The target is a UspA domain-containing protein.

Target sequence: MAPPETKLILCPINLRHAELDYSEYEEAVAMAKRRGARLILMTVSPEFERNLNIRDVDGYWKEEMAKFLKSHPAEGVELETVVRKGSTHREIVRLAKERKVDVIVMKSANPKVQDYLLGTTASHVVAYAPCSVYVVRSYPHT

Starting binder sequence: MRRYRVRILVVPKDRKKKIVYIGFELRDAKDGELLFGFSADILRKDAPKFLVLISKKIELYLREEEE

Predicted starting complex, target first:
């Protein structure tokens, strides 16, 4: 199968769990290097926070993103970070349309027995994305 | 314990007919060896259901390999 033409990759990441398994980030960085593509690393915060009085939710997640990148630099890759609020799958699809993303590289998030291969987020992104979607999952689960 | 990686590529193929290509690979996580894979063209609306069915078959395959 011939790979698609790729100039802009979107990689959504769940920063709460990224230190345990960042395989989608590794795949996205590798793809960006192979293609000379730019990479957008994205996280989506929930619409409401259970913690009280987080007045700068964007600042908090930007700092968490910066911490992840300090520990896991994407050398040789032009990288941009994006923080969005709202429904994870909707914001992923919206950003892909807005930025004319060529490939979304994502992990199956929060798998349960009934969602063996894809989590709810990945399933919706696959159904509605305007571009190619590359889903990664490891076994056994980490 | 042997580790595996599953890669699923979904590519829009015909936007008017809403057809997508789905490529699926099961690989050894350590050396990347392709153990098993297949591909199909299907209606986009069916892709999530199709992938759920594939995931069940993968789980059964992996359990049989351990027996």
């Amino acid at each position: 199968m011939a790979p698609p033409e790729t100039k802009l990759i979107l990689c959504p990441i769940n920063l709460r769990h990224a230190e345990l398994d960042y395989s989608e980030y590794e795949e996205a960085v590798a793809m960006a290097k192979r293609r000379g593509a730019r990479l957008i690393l994205m996280t989506v915060s929930p619409e409401f926070e259970r913690n009280l009085n987080i007045r700068d939710v964007d600042g908090y997640w930007k700092e968490e993103m910066a911490k992840f990148l300090k520990s896991h630099p994407a050398e040789g890759v032009e990288l941009e970070t994006v923080v969005r609020k709202g429904s994870t799958h909707r914001e992923i699809v919206r950003l892909a349309k807005e930025r004319k993303v060529d490939v979304i590289v994502m992990k199956s998030a929060n798998p349960k027995v009934q969602d063996y291969l894809l989590g709810t987020t990945a399933s919706h992104v696959v159904a509605y994305a305007p571009c190619s979607v590359y889903v990664v999952r490891s076994y056994p689960h980490t | 314990m042997r580790r595996y990686r599953v890669r699923i590529l979904v590519v829009p193929k015909d936007r008017k007919k809403k057809i997508v290509y789905i490529g699926f690979e099961l690989r050894d996580a350590k050396d990347g060896e392709l153990l098993f894979g297949f591909s199909a063209d299907i209606l986009r609306k069916d892709a999530p259901k199709f992938l759920v069915l594939i995931s069940k078959k993968i789980e059964l395959y992996l359990r049989e390999e351990e027996e």

All structures and outcomes here come from computed predictions, not from measurements.

The first mutant carries p.Val10Ile, in the binder's first strand, where the valine rests against target Val126 and pairs its backbone with target Val133. Computed binding is essentially unchanged, and the starting sequence remains the working design. Isoleucine keeps the same partners, which suggests that its extra carbon adds little by itself.

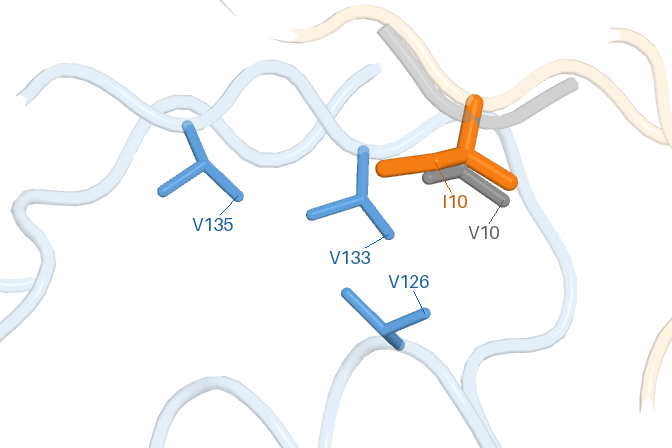
The p.Val10Ile site with target Val126, Val133 and Val135; close-ups show the old side chain in gray, the new one in orange and target residues in blue. In every panel, a dashed line is a polar contact in that particular model; a bond that most other predictions lack is treated as absent in the text.

The same substitution returns in p.Tyr4Phe + p.Val10Ile + p.Pro48Val + p.Ile58Val. Binder Tyr4 lies against target Tyr139, their backbones hydrogen-bonded. In the binder's helix, Pro48 only grazes target Ser123 and Ala127, and Ile58 has no lasting contact. The combination is predicted to boost binding greatly and becomes the working design. Phe4 preserves the tyrosine's contacts, Ile10 now also presses on target Val133, and Val48 settles against target Ser123 and Val126, while Val58 stays unengaged. Replacing proline may improve both the helix and its nonpolar fit, but no substitution can be credited alone.

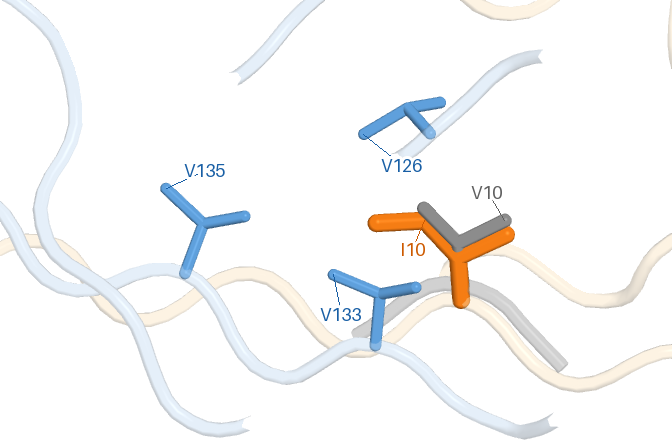
The p.Val10Ile substitution in this combination, beside target Val126, Val133 and Val135.

Next comes p.Val6Met + p.Pro12Trp + p.Val48Tyr + p.Glu59Leu. In the binder's strand, Val6 pairs with target Arg137 and touches Tyr139, and Pro12 meets target Cys131. In its helix, Val48 contacts target Ser123 and Val126, and Glu59 target Tyr116 and Tyr139. Computed binding goes down sharply, and the mutant is set aside. No reliable bound structure emerges, so crowding by the new aromatic rings is only a conjecture.

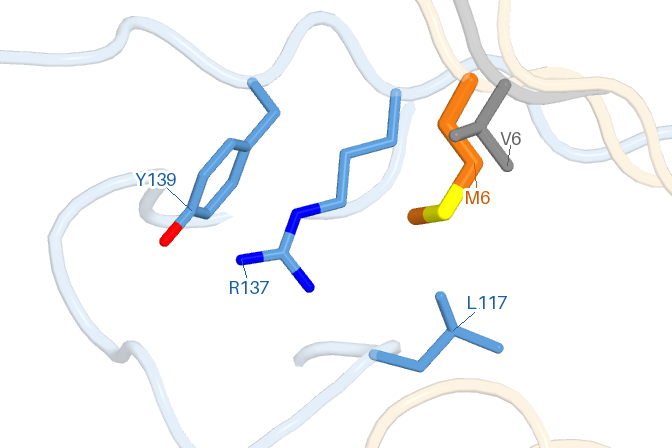
The p.Val6Met site with target Leu117, Arg137 and Tyr139.

In p.Leu9Trp + p.Leu60Val, the replaced strand leucine nestles among target Met1, Ala2, Pro3 and Tyr134, whereas helical Leu60 has no steady partner on the target. This is a far poorer predicted binder than the working design. Trp9 retains target Tyr134 but loses the target's amino terminus. The rigid indole probably fits that niche less well than leucine, although the helix substitution may also contribute.

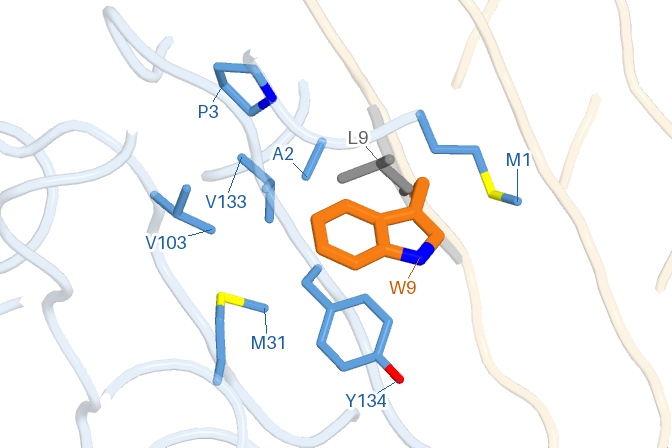
The p.Leu9Trp site, with target residues including Met1, Ala2, Pro3 and Tyr134.

The mutant p.Arg3Glu + p.Val52Asn reverses the charge of a loop residue touching target Pro140 and replaces a helical valine touching target Leu117. Computed binding goes up, and both substitutions enter the working design. Glu3 still meets target Pro140, while Asn52 lies against target Tyr116 and hydrogen-bonds to the backbone of Leu117. Binder Leu51 and Ser55 also gain contacts with this target loop. A polar amide plausibly suits the loop's exposed backbone, though its effect cannot be separated from the charge reversal.

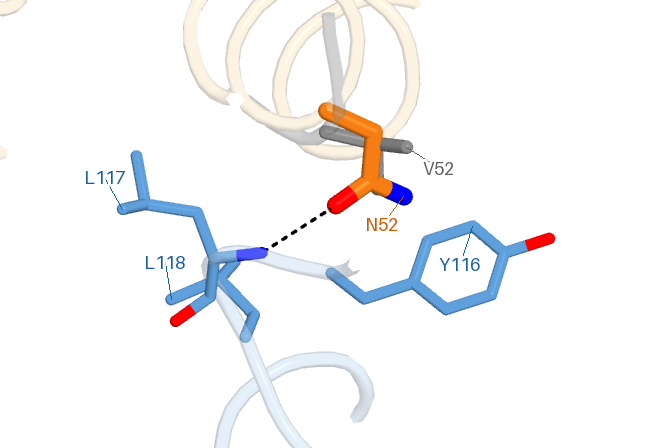
The p.Val52Asn substitution beside target Tyr116, Leu117 and Leu118.

With p.Ile8Val + p.Leu62Asp, both strand and helix change. Binder Ile8 touches target Leu117 and pairs with the backbone of Val135, and binder Leu62 leans on target Tyr139. The pair is predicted to diminish binding severely and is not kept. The model cannot place this mutant with confidence. Shortening one nonpolar side chain and making another charged may strip away useful hydrophobic contact.

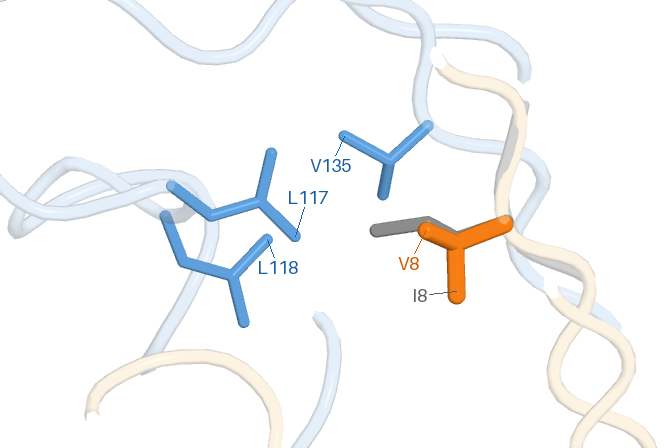
The p.Ile8Val site with target Leu117, Leu118 and Val135.

Both substitutions of p.Arg44Pro + p.Glu59Trp lie in the binder's helix. Arg44 hydrogen-bonds to the backbone of target Val126, Ala127 and Ala129, while Glu59 sits near the like charge of target Asp115. The result is a much poorer predicted binder, so the working design stands. Trp59 reaches target Tyr139, but binder Val58 loses that ring and Pro44 holds nothing on the target. Arginine suits the free carbonyls at the end of a target helix, and proline cannot donate such bonds, which may explain part of the loss.

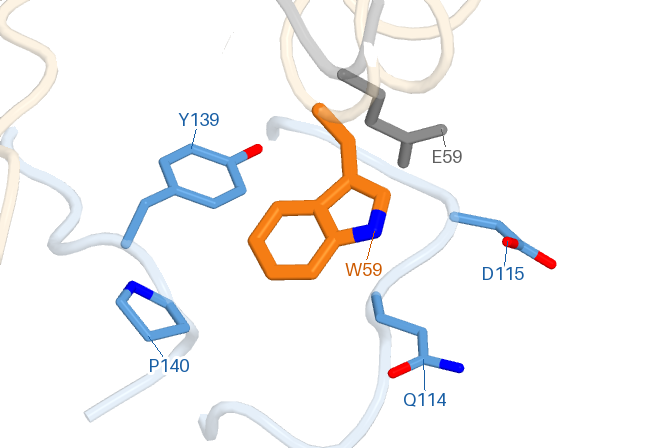
The p.Glu59Trp substitution among target Gln114, Asp115, Tyr139 and Pro140.

On its own, p.Leu62Val shortens the helical leucine that leans on target Tyr139. Computed binding goes down steeply, and leucine is retained. Val62 has no steady contact with the target, and farther away binder Ile10 no longer presses on target Val133. Leucine's reach appears important here, and valine's lower preference for helices may add to the cost.

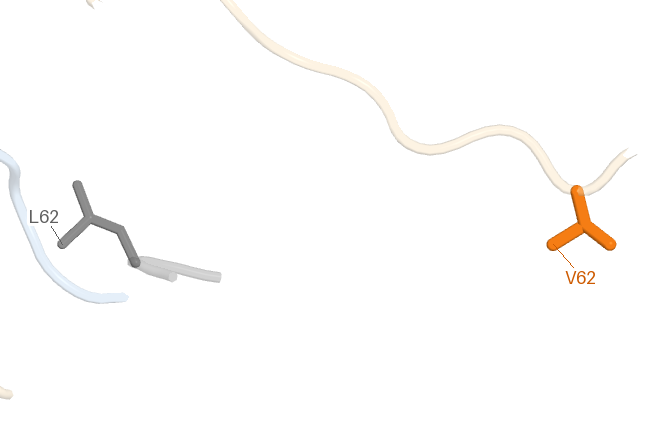
The p.Leu62Val site, with the old binder laid onto the new pose and no target residue near enough to draw.

Another single helix substitution, p.Ser55Leu, replaces a serine that hydrogen-bonds to the backbone of target Asp115 and touches Leu117. It is predicted to boost binding and joins the working design. Leu55 rests on target Leu118, and binder Glu59 now touches and hydrogen-bonds to target Tyr139. Target Leu117 exchanges its contacts with binder Ile8, Phe24 and Leu51 for packing against Asn52. Nonpolar contact between the leucines, together with this rearrangement, seems to outweigh the lost serine bond.

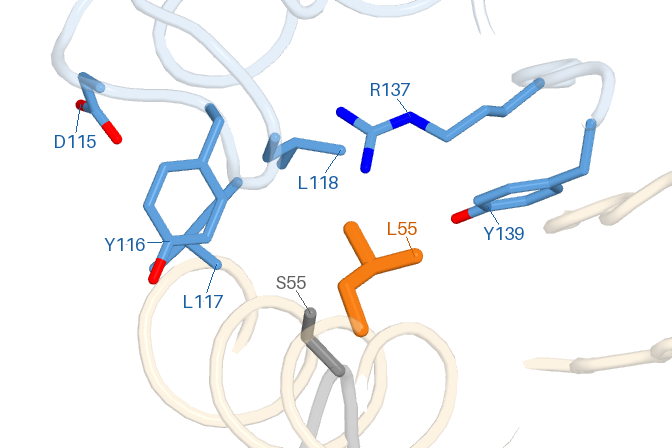
The p.Ser55Leu site with target Asp115, Tyr116, Leu117, Leu118, Arg137 and Tyr139.

The following mutant is p.Pro12Ile + p.Ala47Pro + p.Glu59Gly + p.Leu62Met. Binder Pro12 contacts target Cys131 and Ser132, and Ala47 brushes target Val126. Glu59 hydrogen-bonds to target Tyr139 and His141, and Leu62 abuts that same tyrosine. Computed binding falls far below that of the working design. Ile12 keeps only target Cys131, Pro47 meets target Val126 and Met62 stays on Tyr139, but Gly59 gives up the glutamate's bonds. Binder Arg44 also loses backbone bonds, perhaps because proline and glycine unsettle the helix that positions it.

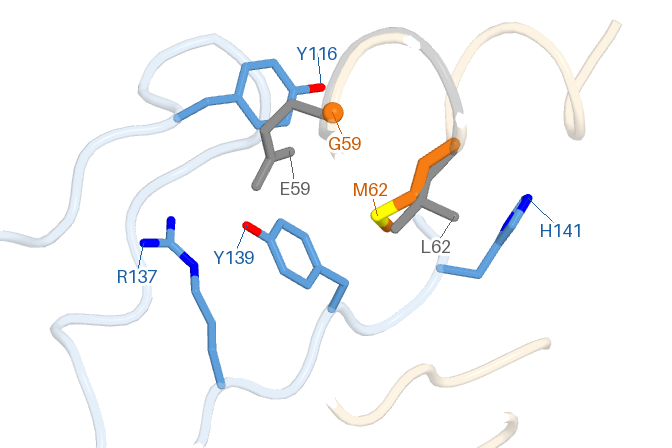
The p.Glu59Gly and p.Leu62Met substitutions near target Tyr116, Arg137, Tyr139 and His141.

Near the binder's amino terminus lies p.Glu3Arg + p.Phe4Trp + p.Arg5Tyr + p.Arg7Trp. Glu3 skims target Tyr139 and Pro140, and Phe4 pairs with Tyr139. Arg5 forms salt bridges with target Glu26 and Glu27, and Arg7 with Glu27. The set is predicted to diminish binding greatly and is dropped. Arg3 and Trp4 both bond to the backbone of target Tyr139, Tyr5 touches target Ser138, and Trp7 covers target Glu27, Tyr134 and Val136. The salt bridges are gone, and aromatic contact is probably a poor replacement beside an acidic patch.

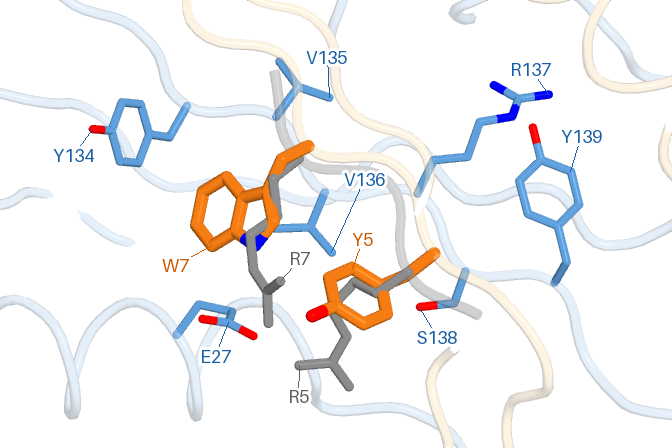
The p.Arg7Trp and p.Arg5Tyr substitutions with target Glu27 and the strand from Tyr134 to Tyr139.

The substitution p.Val6Ser puts a small polar residue where valine pairs with the backbone of target Arg137 and touches Tyr139. Predicted binding holds about level, and the working design keeps valine. Serine preserves both contacts and adds a hydrogen bond to target Tyr139, while binder Glu59 loses its own bond to that residue. The exchange may simply cancel out.

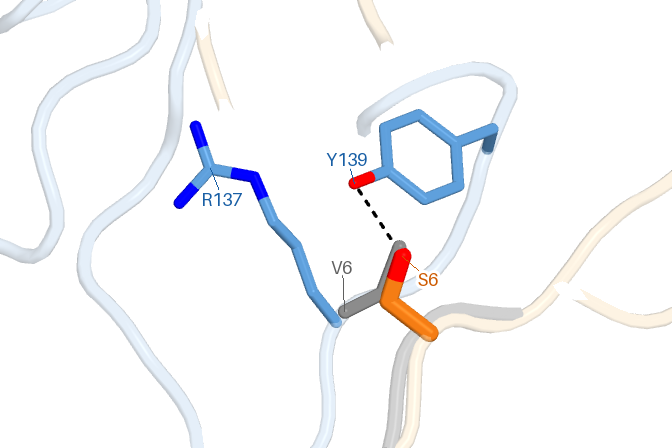
The p.Val6Ser site beside target Arg137 and Tyr139.

In p.Phe4Tyr + p.Ile10Val + p.Val11Ile + p.Asn52Arg, two starting residues return alongside two new ones. Binder Phe4 contacts target Tyr139, Ile10 contacts target Val126 and Val133, and Val11 scarcely reaches target Pro4 and Ser132. Asn52 touches target Leu117 and bonds to the backbone of Leu118. This mutant is a far poorer predicted binder and goes no further. Its placement is too uncertain to show why, though a long, charged arginine might fit badly against the loop's leucines.

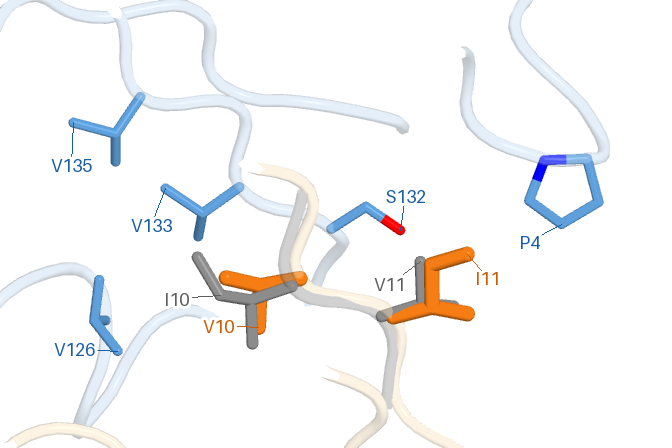
The p.Ile10Val and p.Val11Ile substitutions, with the mutant laid onto the earlier design's pose near target Pro4, Val126, Ser132, Val133 and Val135.

The mutant p.Val6Ile + p.Leu9Ile + p.Leu55Phe + p.Glu59Asn again spans strand and helix. Binder Val6 and Glu59 both touch target Tyr139, Leu9 sits between the target's amino terminus and Tyr134, and Leu55 meets target Leu118. Computed binding goes down by a wide margin, leaving the working design in place. Ile6 turns to target Leu117, Phe55 to target Tyr116 and Leu117, and Ile9 loses target Met1 and Ala2. Asn59 bonds to target Tyr139 but not His141. Shape seems to matter beyond hydrophobicity, though no single cause is isolated.

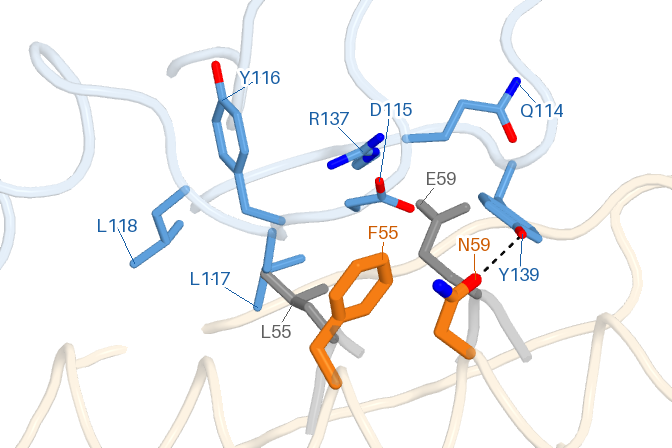
The p.Leu55Phe and p.Glu59Asn substitutions with target Gln114 through Leu118, Arg137 and Tyr139.

Nonpolar residues fill the start of the strand in p.Glu3Val + p.Phe4Leu + p.Arg5Phe + p.Arg7Leu. Beforehand, binder Glu3 and Phe4 lie by target Tyr139, and the arginines engage the target's Glu26 and Glu27 patch. These substitutions are predicted to diminish binding heavily, and none is adopted. The binder shifts, so that Val3, Phe5 and Leu7 pair with target Tyr139, Arg137 and Val135, formerly the partners of binder positions 4, 6 and 8, and Leu4 meets target Ser138. The arginines may therefore help fix the strand's register as well as supply charge.

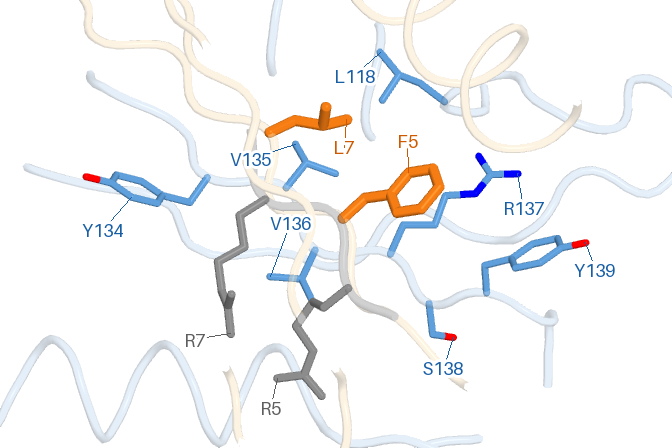
The p.Arg5Phe and p.Arg7Leu substitutions with target Leu118 and Tyr134 through Tyr139.

With p.Leu55Gly, the helix gives up the side chain resting on target Leu118. Computed binding goes down markedly, and leucine stays. Gly55 makes a backbone hydrogen bond to target Arg137, but binder Arg7, Ile10 and Arg44 each lose contact elsewhere. Missing nonpolar bulk and a more flexible helix are likely reasons, consistent with leucine also outperforming serine here.

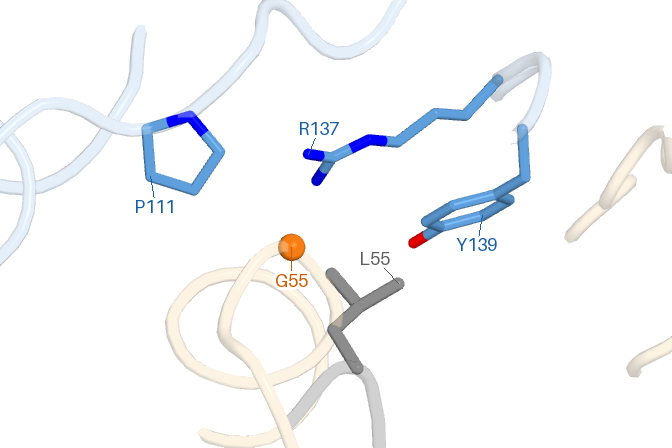
The p.Leu55Gly site with target Pro111, Arg137 and Tyr139, the old binder laid onto the new pose.

The best design overall carries p.Arg3Glu + p.Tyr4Phe + p.Val10Ile + p.Pro48Val + p.Val52Asn + p.Ser55Leu + p.Ile58Val. It is a far better predicted binder than the start, with a confidently modelled interface.

Final binder sequence: MREFRVRILIVPKDRKKKIVYIGFELRDAKDGELLFGFSADILRKDAVKFLNLILKKVELYLREEEE

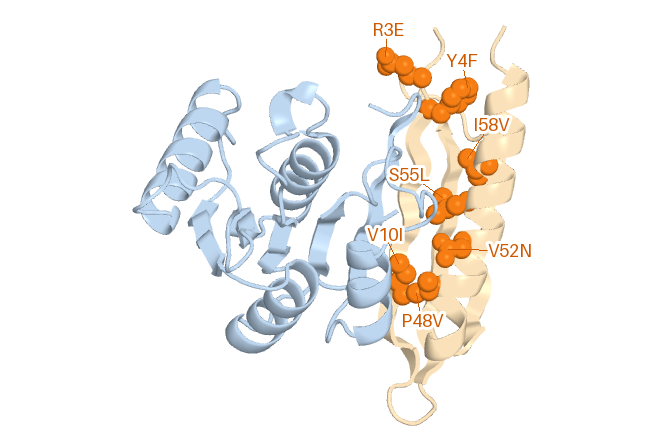
The whole final complex, with the target pale blue, the binder pale orange and side chains that differ from the start as orange spheres.

The predictions favor a binder strand whose positions 4, 6, 8 and 10 pair with the backbone of target Tyr139, Arg137, Val135 and Val133. Along it, they prefer arginines at 5 and 7 facing the target's Glu26 and Glu27 patch, and leucine at 9 beside the target's amino terminus, although this evidence comes from combined substitutions. Position 6 accepts valine or serine, and valine and isoleucine fare alike at 10 in the starting design.

On the binder's helix, the clearest preferences are leucine at 55 against target Leu118 and leucine at 62 against target Tyr139. Less directly supported are arginine at 44 and asparagine at 52 for bonding to the target's backbone, valine at 48 against target Val126, and glutamate at 59 toward target Tyr139 and His141. The predictions argue against shrinking either helical leucine, and they disfavor combinations that add proline or glycine to the helix, put large rings at 9, 12 or 48, or trade the strand's arginines for aromatic or aliphatic residues.